User: The target is Inward rectifier potassium channel C-terminal domain-containing protein, from bacteria.

Target sequence: MSLALATGLFFARFSRPTARIIFSKQALIAPYQSGTSLQFRIANLRDNVIVDLEGKLLLMTVENNSGQLRRRYYELKLERQSINFFPLAWTVVHPIDESSPFFGKNDSDLASLQAEIMILIKGFDDTFSQVVHTRYSYRFDEILWGARFVPIFYIDKQGDVILELDRISETVTAELA

Starting binder: SLKLKMTPKQFEALKKEVKRLAKKHGVDVDVDNVKQINDLKKLFKELRKKGLAKYFPEIDDFLNEIPDN

Expert: All structures and binding effects here are computed, and none has been tested experimentally.

User: What do the binder mutations T7->S, K9->R and E17->R do?

Expert: They are predicted to strengthen binding, giving the best design so far. On the first helix, R9 gains a salt bridge to target D47. R17 trades the glutamate's contact with target F85 for one with V51 and a salt bridge to D52. Loop residue 7 only grazes D47 either way. Pairing with these acidic residues plausibly helps, though no mutation is isolated.

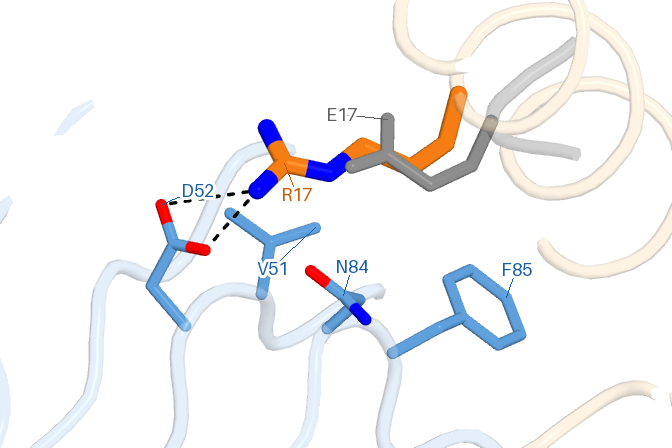
E17->R near target V51, D52, N84 and F85, with the old side chain gray, the new one orange and target residues blue. Here and below, any dashes link polar atoms that lie close in one sampled model; only those that persist from model to model count as bonds in the text.

User: What about L4->I with R17->E?

Expert: The score is essentially unchanged, so neither is kept. In the binder's strand, I4 preserves the backbone hydrogen bond to target L163 and the contact with L165. E17 gives up target V51 and D52, while binder M6 regains target L88. The mutations may offset each other, or both may matter little.

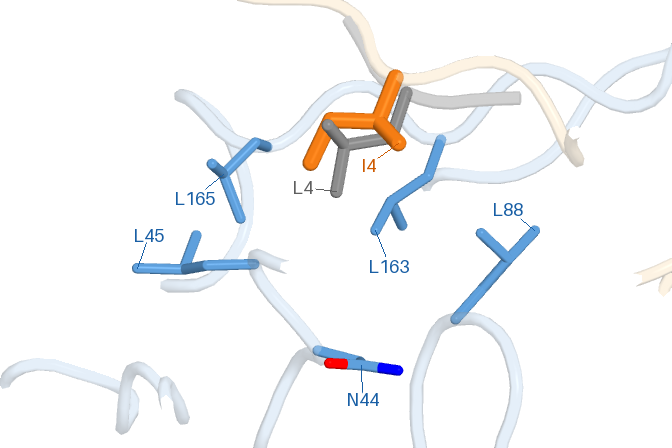
L4->I beside target L45, L163 and L165.

User: And L14->N with F62->W?

Expert: The predicted effect is strongly positive, making this the best design so far. On the third helix, F62 has no steady target contact, whereas W62 reaches target F85, P87 and F153. Residue 14 touches F85 either way. The larger ring probably fills a hydrophobic gap, although the mutations arrive together.

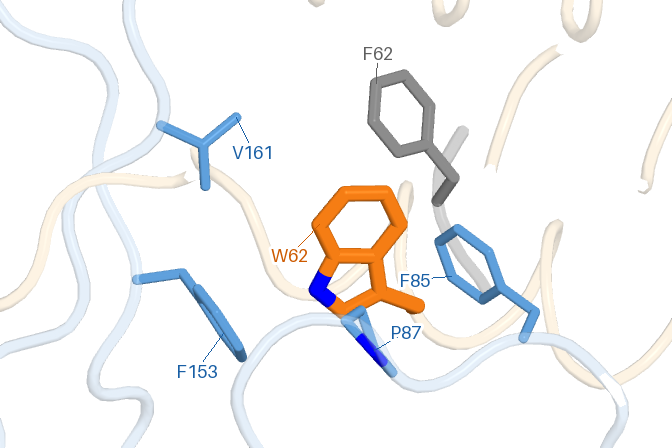
F62->W among target F85, P87, F153 and V161.

User: How do S1->Q, S7->M and E58->R fare?

Expert: This design is far inferior by the score and is dropped. It has no reliable modeled pose, so its contacts are unknown. Both serines are peripheral beforehand, but binder E58 lies against target R80 and I83. An arginine there might repel R80.

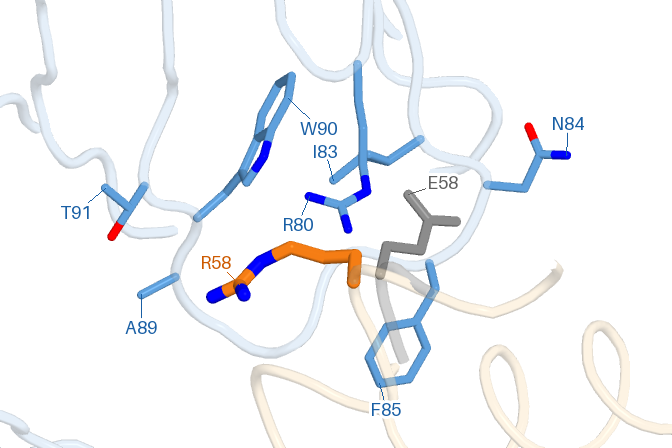
E58->R, laid onto the earlier design's pose, near target R80, I83, N84 and F85.

User: What happens with L4->K, M6->F and R17->E?

Expert: They are expected to hurt badly and are discarded. K4 hydrogen-bonds to the target backbone at N44 and R46, but brings charge into a leucine-lined site. F6 loses target P87, and E17 sits near the like-charged D52. Binder Q10 also loses its hold on target R46 to N48. Any of these could contribute.

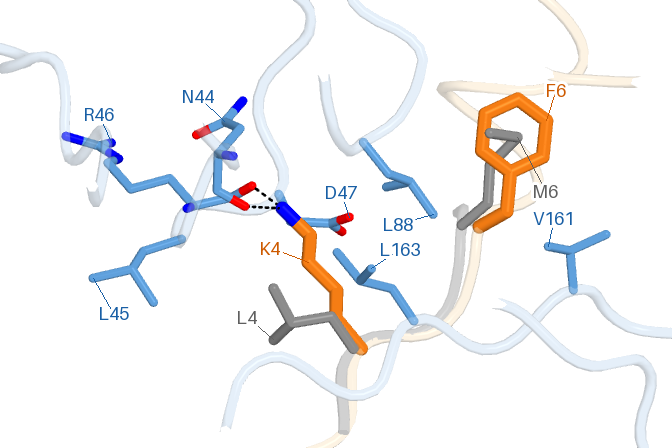
L4->K and M6->F near target N44, R46, L88, V161 and L163.

User: What about K5->H, A13->Y and N14->F?

Expert: A much weaker binder is expected, so the best design so far stands. In the strand, H5 keeps target I162 but loses the salt bridge to D160. On the first helix, Y13 adds target V51 and F85, and F14 stays against F85. The lost charge pair or crowding around F85 may outweigh the additions.

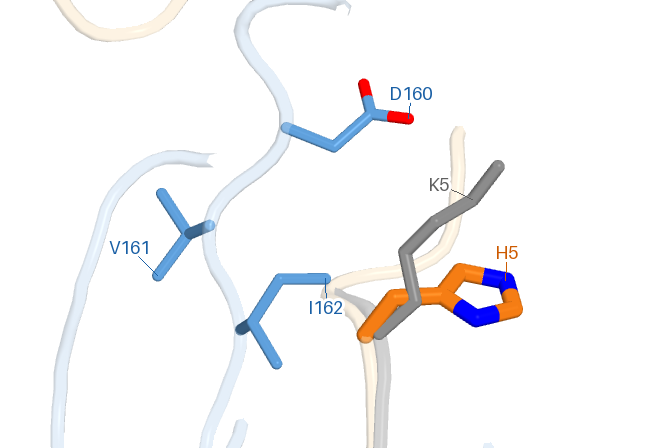
K5->H beside target D160, V161 and I162.

User: And L2->N, Q10->R and R17->E?

Expert: The predicted effect is negative, and none is kept. N2 loses a backbone hydrogen bond to target D166. R10 retains the bonds to the target backbone at R46 and N48, but swaps D47 for L88. E17 loses its bond to target N84 and again approaches D52, so repulsion may share the blame.

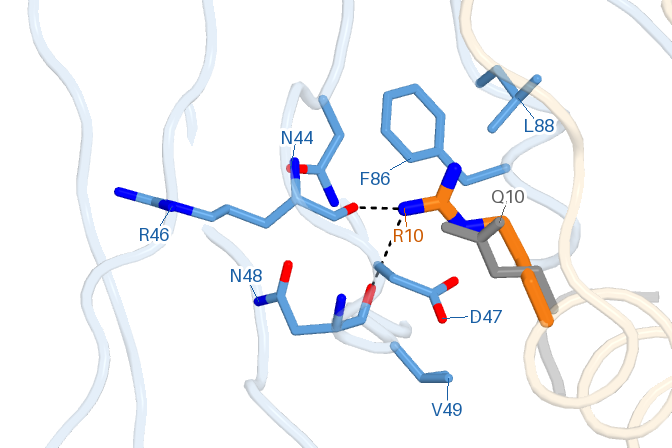
Q10->R near target R46, D47, N48 and L88.

User: What do L4->K, P57->A and E58->D do?

Expert: They are predicted to weaken binding greatly and are set aside. The pose shifts, with A57 meeting target F85, F86 and W90, and residue 58 leaving R80 and I83 for W90 and T91. K4 again bonds to the target backbone at N44 and R46. The shorter acid or the charge at position 4 may unsettle the fit.

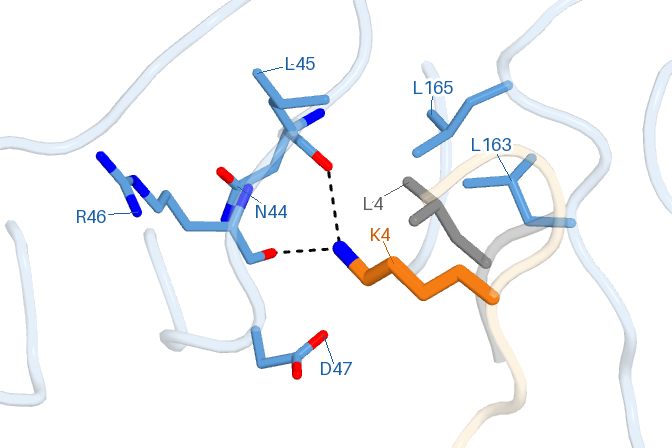
L4->K near target N44, R46, L163 and L165.

User: How about L2->Q with R17->N?

Expert: This design is inferior by the score and is not adopted. Q2 keeps the backbone bonds to target L165 and D166, while N17 still bonds to N84 and touches F85. The contacts change too little to explain the decline.

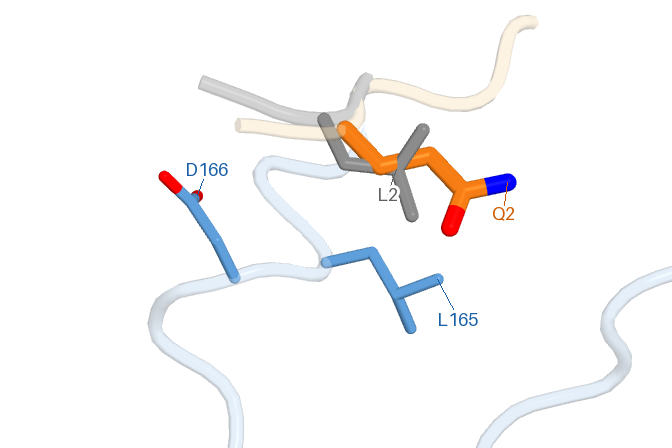
L2->Q beside target L165 and D166.

User: And L4->I with N14->L?

Expert: The pair is expected to help, and becomes the best design so far. I4 keeps its backbone bond to target L163, while its side chain now meets L45 and L165. L14 restores a nonpolar partner for target F85. Since L4->I appeared earlier in a neutral pair, leucine may matter more, but neither is tested alone.

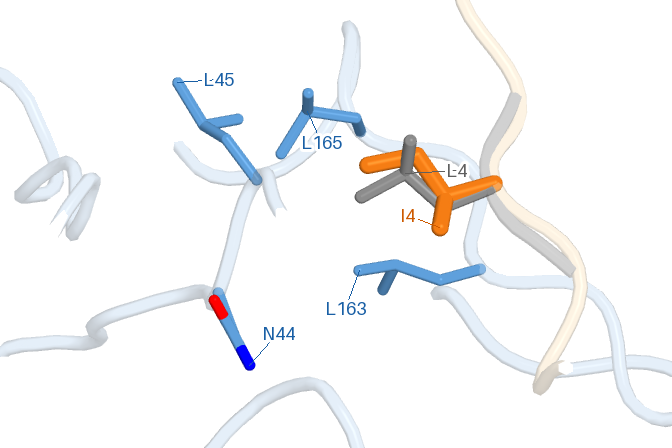
L4->I among target N44, L45, L163 and L165.

User: What about S1->T with D61->E?

Expert: The predicted effect is neutral, so nothing carries forward. At the binder's tip, T1 gains a hydrogen bond to target D166. On the third helix, E61 keeps the salt bridge to target R80 but nears the acidic E79, which may cancel any gain.

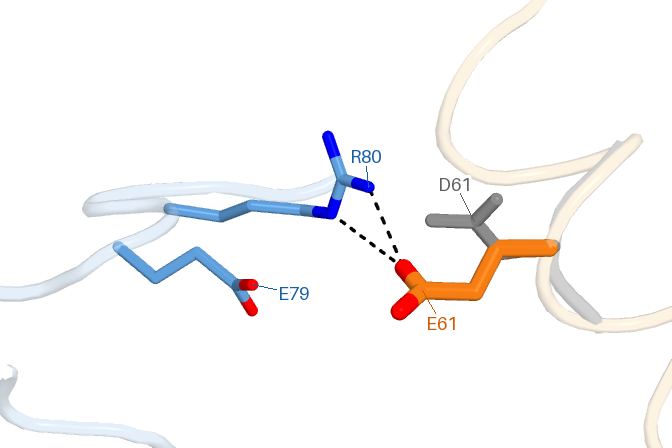
D61->E beside target E79 and R80.

User: What happens with L14->E and E65->A?

Expert: Binding is predicted to weaken sharply, and both are dropped. E14 still touches target F85, but sets a charge against an aromatic face, probably costlier than the neutral asparagine seen there earlier. On the third helix, A65 meets target F153. Binder R17 also loses its bonds to target D52 and N84.

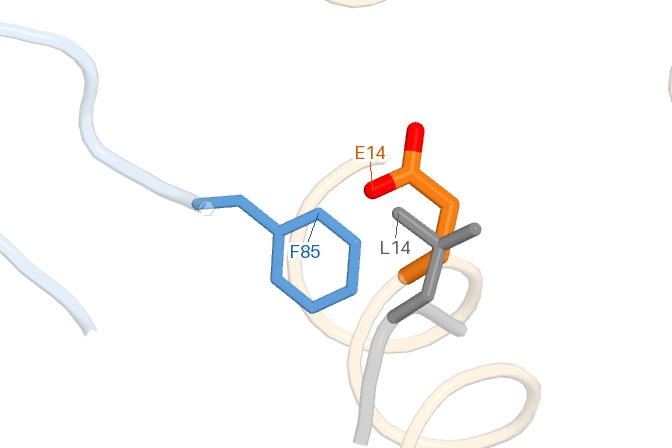
L14->E beside target F85.

User: And K3->Y with R9->K?

Expert: The predicted effect is strongly negative, so neither stays. In the strand, Y3 loses the hydrogen bond to target Y154 and lies against I162 and E164. K9 keeps the salt bridge to target D47 but lets go of V49 and T127. Binder W62 also loses target F153, suggesting wider loosening.

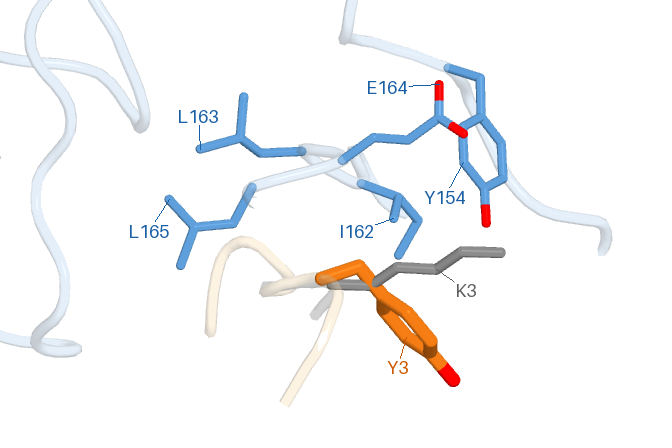
K3->Y near target Y154, I162 and E164.

User: How do M6->I and E65->W fare?

Expert: They are far inferior by the score and are discarded. Just past the strand, I6 keeps the backbone bond to target V161 but loses P87 and L88, perhaps lacking methionine's reach. W65 finds target F149 and P151, while binder R17 loses target V51 and D52.

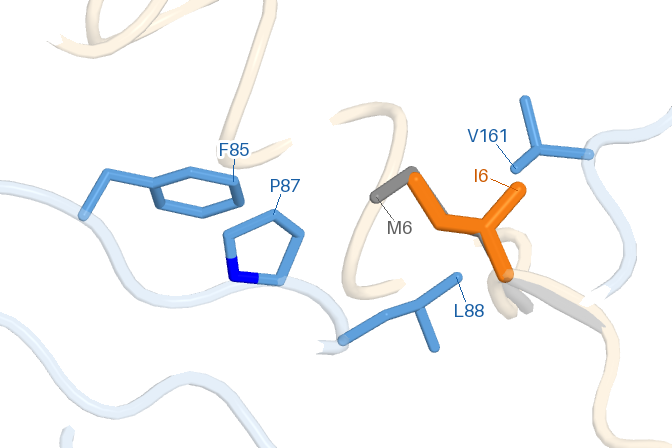
M6->I near target P87, L88 and V161.

User: What about L2->F, E58->F and E65->I?

Expert: This is expected to be a much weaker binder, and is not kept. F2 preserves the backbone pairing with target L165 and D166, and I65 touches P87 and F153. F58 loses target R80, I83 and the hydrogen bonds to N84. Losing that polar anchor is a plausible cause, though it is not isolated.

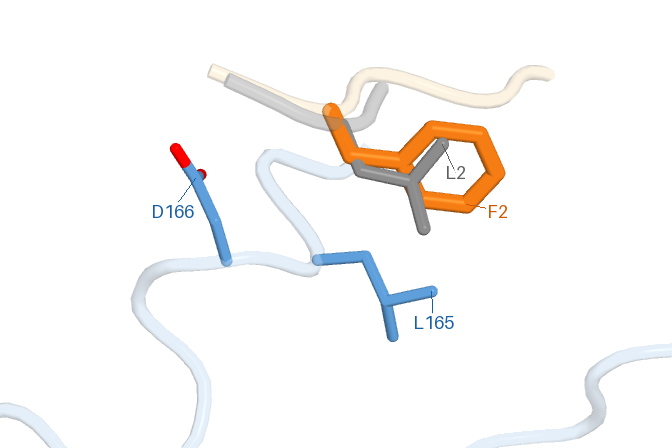
L2->F beside target L165 and D166.

User: Which design is best overall, and what does this target want?

Expert: The best carries L4->I, T7->S, K9->R, E17->R and F62->W. It is far superior to the start by the score, with a confidently modeled interface.

Final binder: SLKIKMSPRQFEALKKRVKRLAKKHGVDVDVDNVKQINDLKKLFKELRKKGLAKYFPEIDDWLNEIPDN

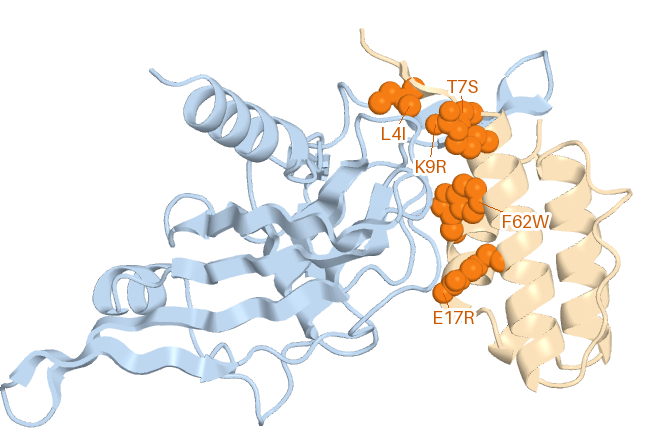
The final complex, with the target pale blue, the binder pale orange and side chains that differ from the start as orange spheres.

The predictions favor backbone pairing of binder residues 2, 4 and 6 with the target stretch from V161 to D166. Positions 2 and 4 suit aliphatic side chains, lysines at 3 and 5 reach target Y154 and D160, and methionine at 6 reaches P87 and L88.

On the first helix, they favor arginines at 9 and 17 for target D47 and D52, glutamine at 10 for the backbone of R46 and N48, and leucine at 14 for F85. On the third, they favor glutamate at 58 and an acid at 61 near target R80, plus tryptophan at 62 against P87, F153 and V161.

They disfavor lysine at 4, glutamate at 14, and replacing M6, E58 or E65, though the contacts say little about why E65 would matter. Every design combines mutations, so each preference remains an inference.